Engineer: The site on this Immunity protein 52 domain-containing protein from Herbaspirillum sets a strand edge, whose backbone needs hydrogen bonds, beside greasy side chains that need covering. A 72-residue minibinder has to meet both demands.

Target sequence: MRHLLFSTESPTNSTFSLEWSKVPALAEKKSVVRLIESLLPIWPAPFVSVSEARYEAIHKVFDDRPGVGWMLYLPRTINTQQVPEAQELIAVHDKDGGQQGTIIVSIRDEPFSVDNEEHIKVAASIEMRLVEHDLLPRYSDL

Starting binder: MPEILRELKKTVEFLQEFGATPETVKFHMPDEVVKEVHSMLPKEIQEKYSVEDMRKNGVLKPMVDYLKLLAQ

Predicted complex (target, then binder):
Amino acid sequence: MRHLLFSTESPTNSTFSLEWSKVPALAEKKSVVRLIESLLPIWPAPFVSVSEARYEAIHKVFDDRPGVGWMLYLPRTINTQQVPEAQELIAVHDKDGGQQGTIIVSIRDEPFSVDNEEHIKVAASIEMRLVEHDLLPRYSDL
Amino acid sequence: MPEILRELKKTVEFLQEFGATPETVKFHMPDEVVKEVHSMLPKEIQEKYSVEDMRKNGVLKPMVDYLKLLAQ
């Protein structure tokens, strides 16, 4: 199963993407978090989605917005009360120590699997909660 | 050195730590980032990989070759 980390530029068809298969270290949450943190200085993205391609294609709730999948980074402070369904929220800090954004983790204790119905339900519930709070951007607004 | 090339080197080094290769990982960046990075690479790498190659095929292979050149 191929994994996908992606973000996109709204006014062009250019995309940021990293696709991998069978890279055991990237099955670990810590490694993926480090990867997100290393990419933000290169490109301060309006979101970073970490998912399986099939989740984005057929399971995410809103076609015109990024899905959560395994993880979604947003450049906002987000707390548990806003998104209680998230199994973990990880603050990302800038050089000055201020919070640059938040990584929303759908499934904390194992890699997200598109073949696991419970994983899909958790990710979908987070997406709906984010829209409820106006936190999940539309692609057209980027 | 522009921050973009330095940070991209760090990301590619992380990917190599994880055992990533150009065969197991495809890494694409926005067109403007690709143009900027390409302009900063040594002539040896620029001659091997065009901007179009880096847009279409990704940046991982050129960056791996660049890191090898720096290690000499």
């Amino acid at each position: 199963m191929r994994h996908l980390l992606f973000s996109t530029e709204s006014p062009t068809n250019s995309t940021f993407s990293l696709e991998w298969s069978k890279v055991p270290a990237l099955a670990e949450k810590k490694s993926v978090v480090r990867l997100i943190e290393s990419l933000l200085p290169i490109w301060p993205a309006p979101f970073v989605s970490v998912s399986e391609a099939r989740y984005e294609a057929i399971h995410k709730v809103f076609d015109d917005r990024p899905g959560v999948g395994w993880m979604l980074y947003l450049p906002r402070t987000i707390n548990t009360q806003q998104v209680p369904e998230a199994q973990e929220l990880i603050a990302v800090h800038d050089k000055d120590g201020g919070q640059q954004g938040t990584i929303i983790v759908s499934i904390r204790d194992e890699p997200f699997s598109v073949d696991n119905e419970e994983h899909i339900k958790v990710a979908a519930s987070i997406e709906m909660r984010l829209v409820e709070h106006d936190l999940l951007p539309r692609y057209s607004d980027l | 050195m522009p921050e973009i090339l330095r940070e991209l080197k760090k990301t590619v080094e992380f990917l190599q730590e994880f055992g990533a290769t150009p065969e197991t990982v495809k890494f694409h960046m926005p067109d403007e980032v690709v143009k900027e990075v390409h302009s900063m690479l040594p002539k040896e790498i620029q001659e091997k990989y065009s901007v179009e190659d880096m847009r279409k095929n990704g940046v991982l292979k050129p960056m791996v070759d660049y890191l090898k050149l720096l290690a000499q």

Analyst: Every structure and binding effect here is computed rather than measured. Initially, the binder's first helix lies against target Leu35, Ser38, Leu39 and Ile42, while its strand pairs with target Ser17 and Glu19. Each trial is compared with the parent, the best design so far.

Engineer: Binder Lys26 makes a backbone hydrogen bond with target Glu19. Does Lys26Glu retain less affinity than the parent?

Analyst: No, predicted affinity is about the same, so the parent stays. The backbone bond persists, and the glutamate forms a salt bridge with target Arg2 while sitting near Glu19. Attraction and repulsion may cancel.

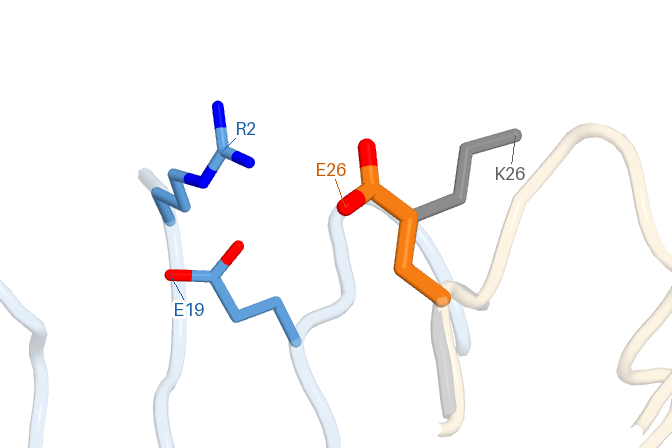
Lys26Glu, with the old side chain gray, the new one orange, and target Arg2 and Glu19 blue. The close-ups each come from a single predicted structure, whose polar contacts are dashed; only those that persist from model to model count as bonds in the text.

Engineer: Binder Pro30, in the loop after the strand, rests against target Thr15, Phe16 and Trp43. Is Pro30Asn neutral for binding?

Analyst: No, it is predicted to be beneficial and becomes the parent. Asparagine contacts target Ser14 and the pose shifts, bringing binder Glu7 and Leu8 against target Trp43, and binder Lys10 against target Ile42. The gain may owe more to this repositioning than to the asparagine's own contact.

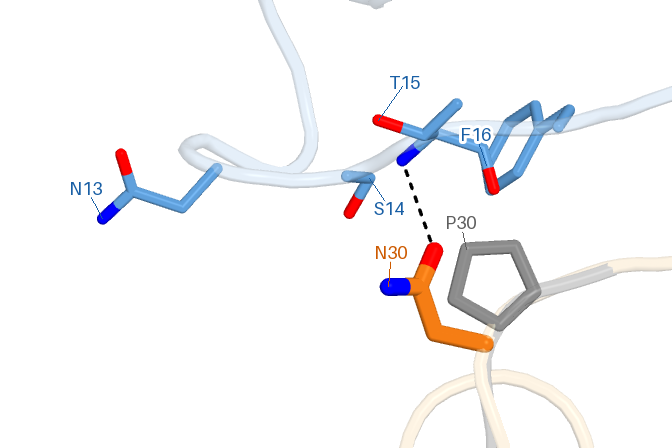
Pro30Asn near target Ser14, Thr15 and Phe16, with the old binder overlaid on the new pose.

Engineer: Binder Phe18, on the first helix, nestles among target Leu26, Ser31, Arg34 and Leu35, and binder Lys26 pairs with target Glu19. Does Phe18Arg+Lys26Thr reduce the binder's hold?

Analyst: Yes, the modelled hold is greatly reduced. Threonine keeps the backbone bond, but arginine only grazes target Val23 and Ala25. Losing the ring from a largely hydrophobic patch is the likely cause, though neither substitution is isolated.

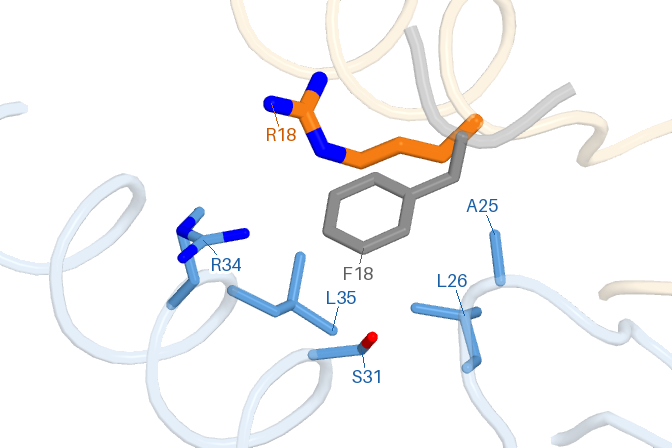
Phe18Arg beside target Leu26, Ser31, Arg34 and Leu35.

Engineer: Binder Thr24, in the loop before the strand, only brushes target Glu19, Trp20, Ser21 and Val23. Does Thr24Phe retain less affinity?

Analyst: Yes, it is predicted to retain less. The ring meets target Lys22, while binder Phe27 loses contact with target Phe6 and Ser17. Accommodating the bulk may unsettle the neighbouring strand.

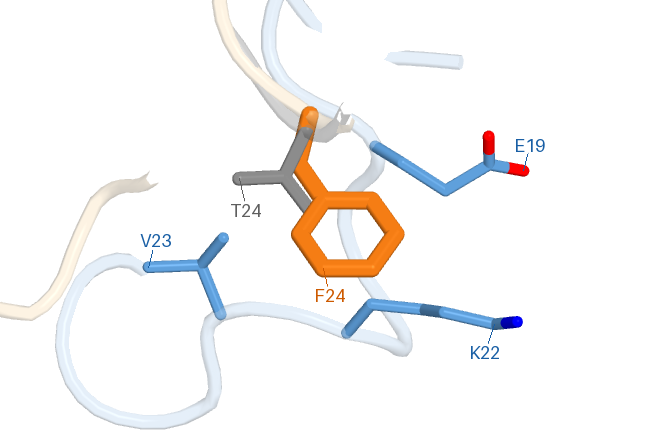
Thr24Phe near target Glu19, Lys22 and Val23, with the old binder overlaid on the new pose.

Engineer: In the binder's first helix, Glu7 touches target Ile42 and Trp43, and Leu15 touches target Leu18. Is Glu7Tyr+Leu15Ile neutral?

Analyst: No, it is predicted to be strongly detrimental. Tyrosine reaches target Phe16, Leu39 and Trp43, while isoleucine leaves Leu18 and scarcely reaches target Leu26. Branching close to the backbone may fit position 15 poorly, but tyrosine could contribute too.

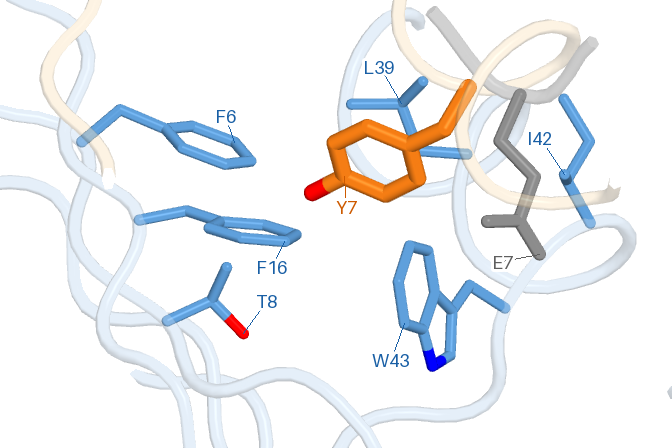
Glu7Tyr among target Phe16, Leu39, Ile42 and Trp43.

Engineer: Leu15His alone changes that same binder contact with target Leu18. Does it loosen the hold?

Analyst: Yes, the computed hold is reduced. Histidine still meets target Leu18, but a polar ring is probably a poorer partner for that hydrocarbon side chain than leucine is.

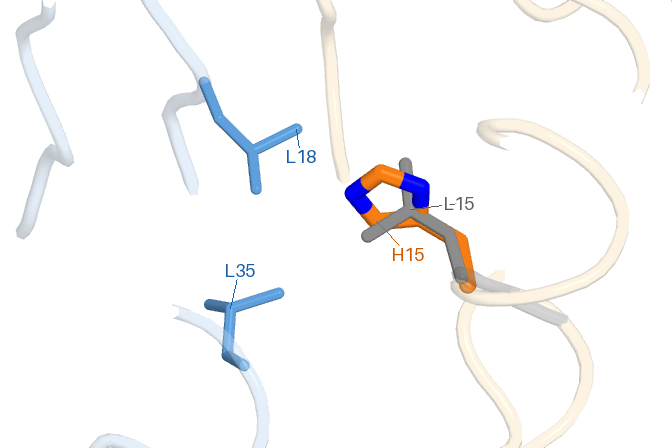
Leu15His beside target Leu18 and Leu35.

Engineer: Binder Thr11, mid-helix, hydrogen-bonds to target Trp43, and binder Thr24 skims the target around Ser21. Does Thr11Ser+Thr24Val retain less affinity?

Analyst: Yes, predicted affinity falls. Serine keeps the hydrogen bond and valine meets target Val23, but binder Glu17 loses its salt bridge to target Arg34, and binder Phe27 loses some packing. The contacts don't reveal which substitution is responsible.

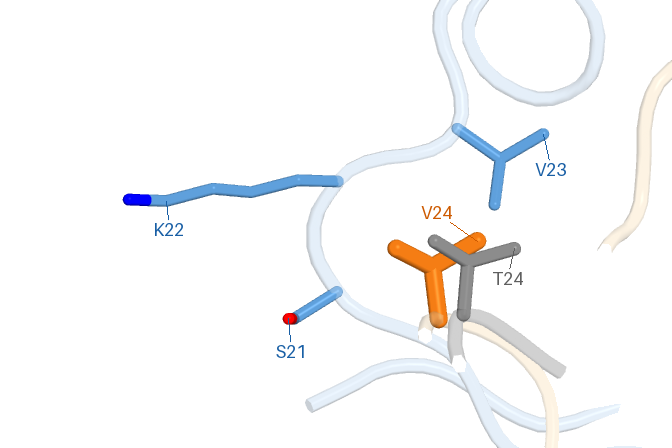
Thr24Val beside target Ser21, Lys22 and Val23.

Engineer: Binder His28, on the strand, pairs with the backbone of target Ser17 and hydrogen-bonds to target Glu19. Is His28Ser neutral?

Analyst: Yes, roughly neutral in the prediction, and the parent stays. The Glu19 bond goes, but the backbone pairing survives and probably matters more. Binder Glu17 and Phe27 suffer the same losses as in the previous trial, so those alone are a weak explanation for a drop.

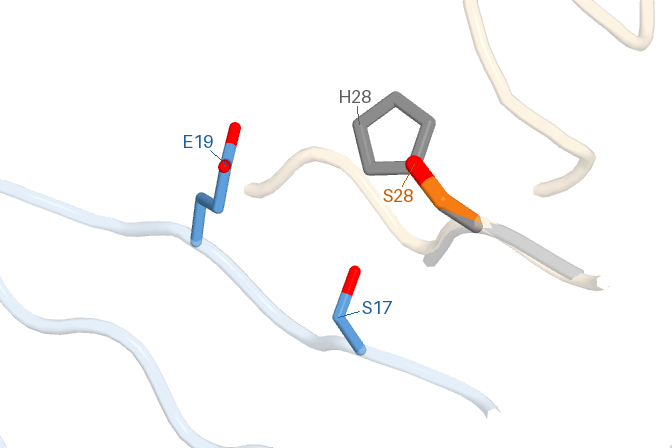
His28Ser opposite target Ser17 and Glu19.

Engineer: Binder Glu7 lies against target Ile42 and Trp43, while binder Thr24 makes only glancing contact. Does Glu7Trp+Thr24Gln reduce the hold?

Analyst: Yes, the predicted hold is reduced. Tryptophan adds target Phe6, Phe16 and Leu39, and Gln24 hydrogen-bonds to target Ser21 and Lys22. However, binder Leu8 and Thr11 both lose target Trp43. The new contacts may come at the expense of better ones, though the two substitutions can't be separated.

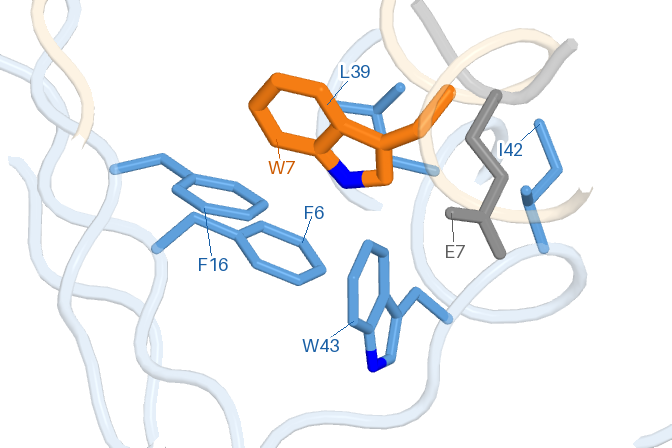
Glu7Trp among target Phe6, Phe16, Leu39, Ile42 and Trp43.

Engineer: Binder Thr11 bonds to target Trp43, and binder Met29, just past the strand, leans on target Phe16. Does Thr11Ile+Met29Ala retain less affinity?

Analyst: Yes, far less is predicted. Isoleucine touches target Leu39, Ile42 and Trp43 but has no hydroxyl for the hydrogen bond. Alanine still meets Phe16, with much less side chain to bury. Either loss, or both, could be responsible.

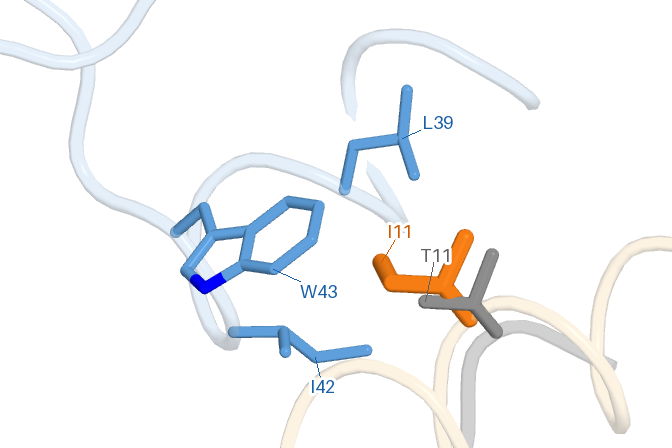
Thr11Ile beside target Leu39, Ile42 and Trp43.

Engineer: Glu7Met replaces only the binder glutamate that touches target Ile42 and Trp43. Is it neutral?

Analyst: Yes, computed binding is about level, so glutamate stays. Methionine keeps only the Trp43 contact, which suggests the negative charge is dispensable here.

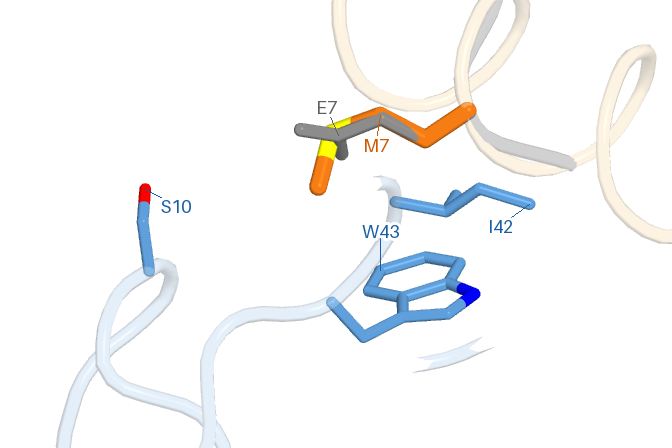
Glu7Met near target Ser10, Ile42 and Trp43.

Engineer: One helical turn along, binder Lys10 rests on target Ile42. Does Lys10Val weaken the hold?

Analyst: No, the modelled hold is essentially unaffected, and lysine stays. Valine also touches Ile42, probably supplying the same kind of hydrocarbon surface as the stem of lysine.

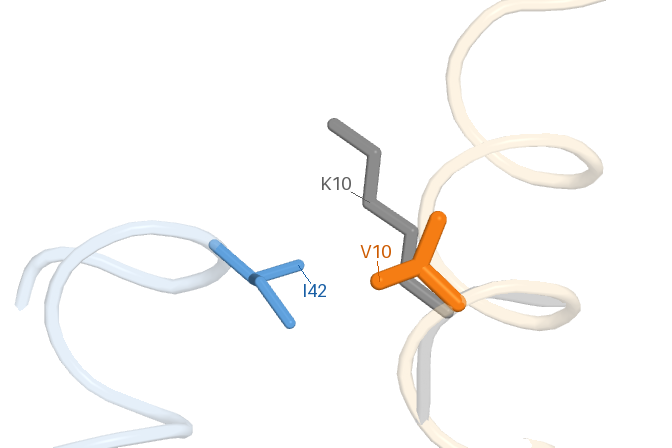
Lys10Val beside target Ile42.

Engineer: Binder Phe27, on the strand, contacts target Phe6, Phe16, Ser17, Leu18 and Trp43, and binder Glu7 contacts target Ile42 and Trp43. Does Glu7Val+Phe27His retain less affinity?

Analyst: Yes, predicted affinity drops sharply. Valine keeps both of glutamate's partners, but histidine keeps only Leu18, and binder Leu15 and His28 lose contacts too. A smaller, polar ring probably suits this aromatic cluster poorly, although valine's share is unknown.

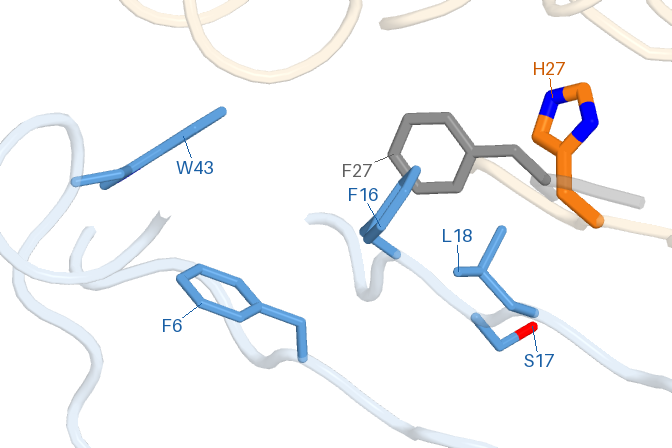
Phe27His among target Phe6, Phe16, Ser17, Leu18 and Trp43.

Engineer: Binder Leu8 touches target Trp43, and Val33, on the binder's second helix, touches target Phe16. Is Leu8Ile+Val33Ile neutral?

Analyst: Yes, it is predicted to be about neutral and isn't carried forward. Ile8 still meets Trp43, while Ile33 merely grazes target Thr12. Both substitutions preserve hydrophobic character, and the second helix's contact with Phe16 seems expendable.

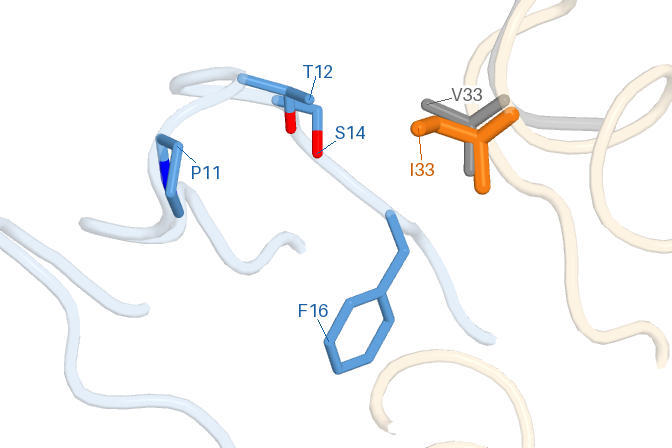
Val33Ile near target Pro11, Thr12, Ser14 and Phe16.

Engineer: Binder Val25, at the start of the strand, makes only faint contact with target Leu18, Glu19, Trp20 and Val23. Does Val25Ser reduce the hold?

Analyst: No, the predicted hold becomes firmer, and this is the new parent. Serine's own contacts are just as faint and don't explain the gain. Next door, binder Thr24 gains a backbone hydrogen bond with target Ser21 and packing against target Val23, so a small, unbranched residue may let the loop settle closer.

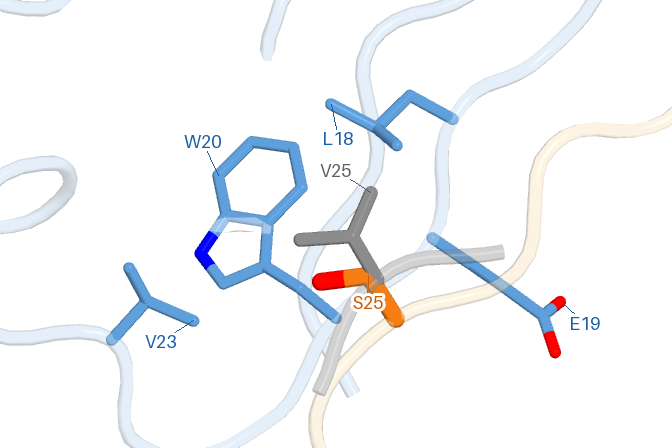
Val25Ser near target Leu18, Glu19, Trp20 and Val23.

Engineer: In this parent, binder Phe14 lies against target Ser38 and Ile42, while binder Asn30 touches target Ser14 and bonds to the backbone of target Thr15. Is Phe14Ile+Asn30Pro neutral?

Analyst: No, it is predicted to be beneficial, and both substitutions enter the parent. Isoleucine keeps the Ser38 contact, and the restored proline spans target Ser14, Thr15 and Phe16. Since removing proline helps in the starting design, either isoleucine supplies the gain or proline's value depends on its surroundings.

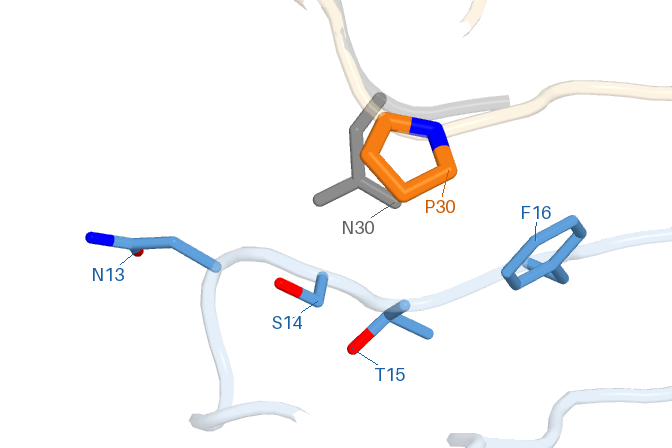
Asn30Pro beside target Asn13, Ser14, Thr15 and Phe16.

Engineer: Binder Ala20, in the loop after the first helix, hardly reaches target Val23. Does Ala20Leu retain less affinity?

Analyst: No, expected affinity is about the same, so alanine stays. Leucine reaches target Trp20, Leu26 and Leu35. The contacts don't explain why that extra hydrophobic packing brings no benefit.

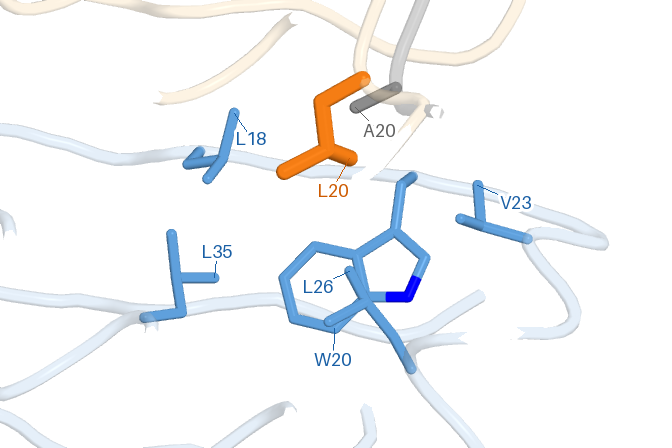
Ala20Leu among target Trp20, Val23, Leu26 and Leu35.

Engineer: Binder Pro30 now lies along target Ser14, Thr15 and Phe16. Does Pro30Ser loosen the hold?

Analyst: No, the computed hold is about unchanged, and proline stays. Serine hydrogen-bonds to Ser14, while binder Met29 gains target Trp43 and binder Val33 regains target Phe16. These may offset the lost proline packing.

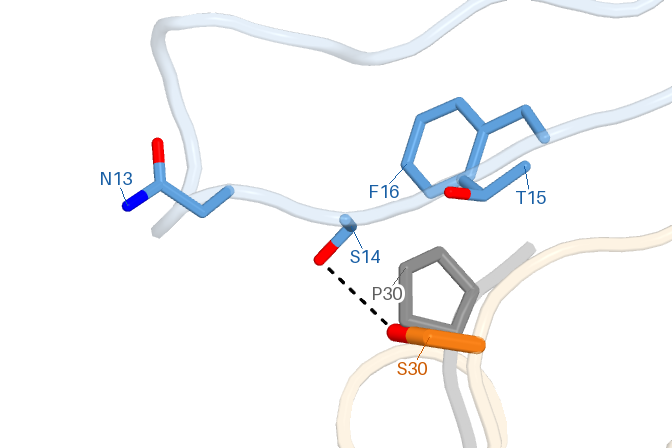
Pro30Ser beside target Asn13, Ser14, Thr15 and Phe16.

Engineer: Binder Glu7 still touches target Ile42 and Trp43, and binder Lys10 shares Ile42. Is Glu7Tyr+Lys10Asn neutral?

Analyst: Yes, it is predicted to be about neutral, and the parent stands. Both new residues keep the old partners. Tyrosine's tolerance here hints that Leu15Ile drives the loss in Glu7Tyr+Leu15Ile, though the parent and the tyrosine's contacts differ.

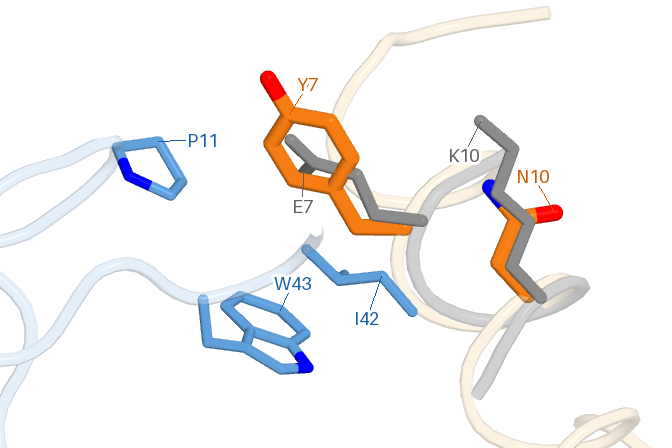
Glu7Tyr+Lys10Asn near target Pro11, Ile42 and Trp43.

Engineer: Which design ranks best overall?

Analyst: The starting binder with Phe14Ile+Val25Ser, position 30 having returned to proline. Its predicted binding is far better than the start's, and its interface is modelled with confidence.

Final sequence: MPEILRELKKTVEILQEFGATPETSKFHMPDEVVKEVHSMLPKEIQEKYSVEDMRKNGVLKPMVDYLKLLAQ

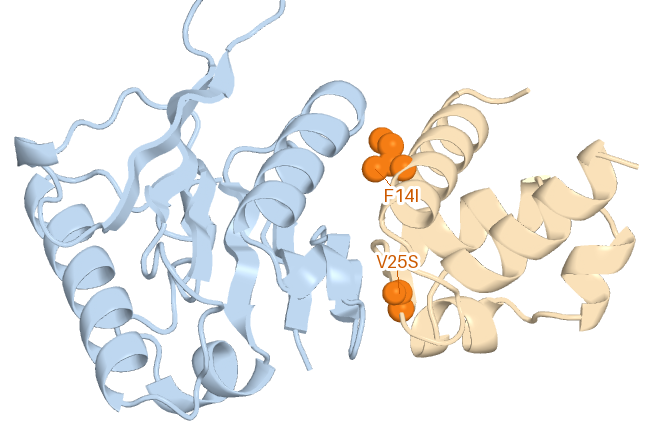
The final complex, with the target pale blue, the binder pale orange, and the Phe14Ile and Val25Ser side chains as orange spheres.

Engineer: What does this target want from a binder?

Analyst: The predictions favor backbone pairing from binder positions 24, 26 and 28 to target Ser21, Glu19 and Ser17, supported by hydrophobic side chains of the proper shape. Binder Phe27 supplies a ring for target Phe6, Phe16 and Leu18, and binder Phe18 another for the patch around target Leu26 and Leu35. Binder Leu15 covers target Leu18, binder Met29 meets target Phe16, and binder Thr11 offers a hydroxyl to target Trp43. Of these five, only Leu15 is tested alone.

On the binder, they also favor serine at 25, and isoleucine at 14 together with proline at 30. Positions 7, 10, 20, 26, 28 and 30 accept some variation. They disfavor polar replacements at 15, bulk at 24, and the paired substitutions that remove Phe18, Phe27 or Thr11. Extra contacts alone don't ensure better predicted binding, especially when they displace existing ones.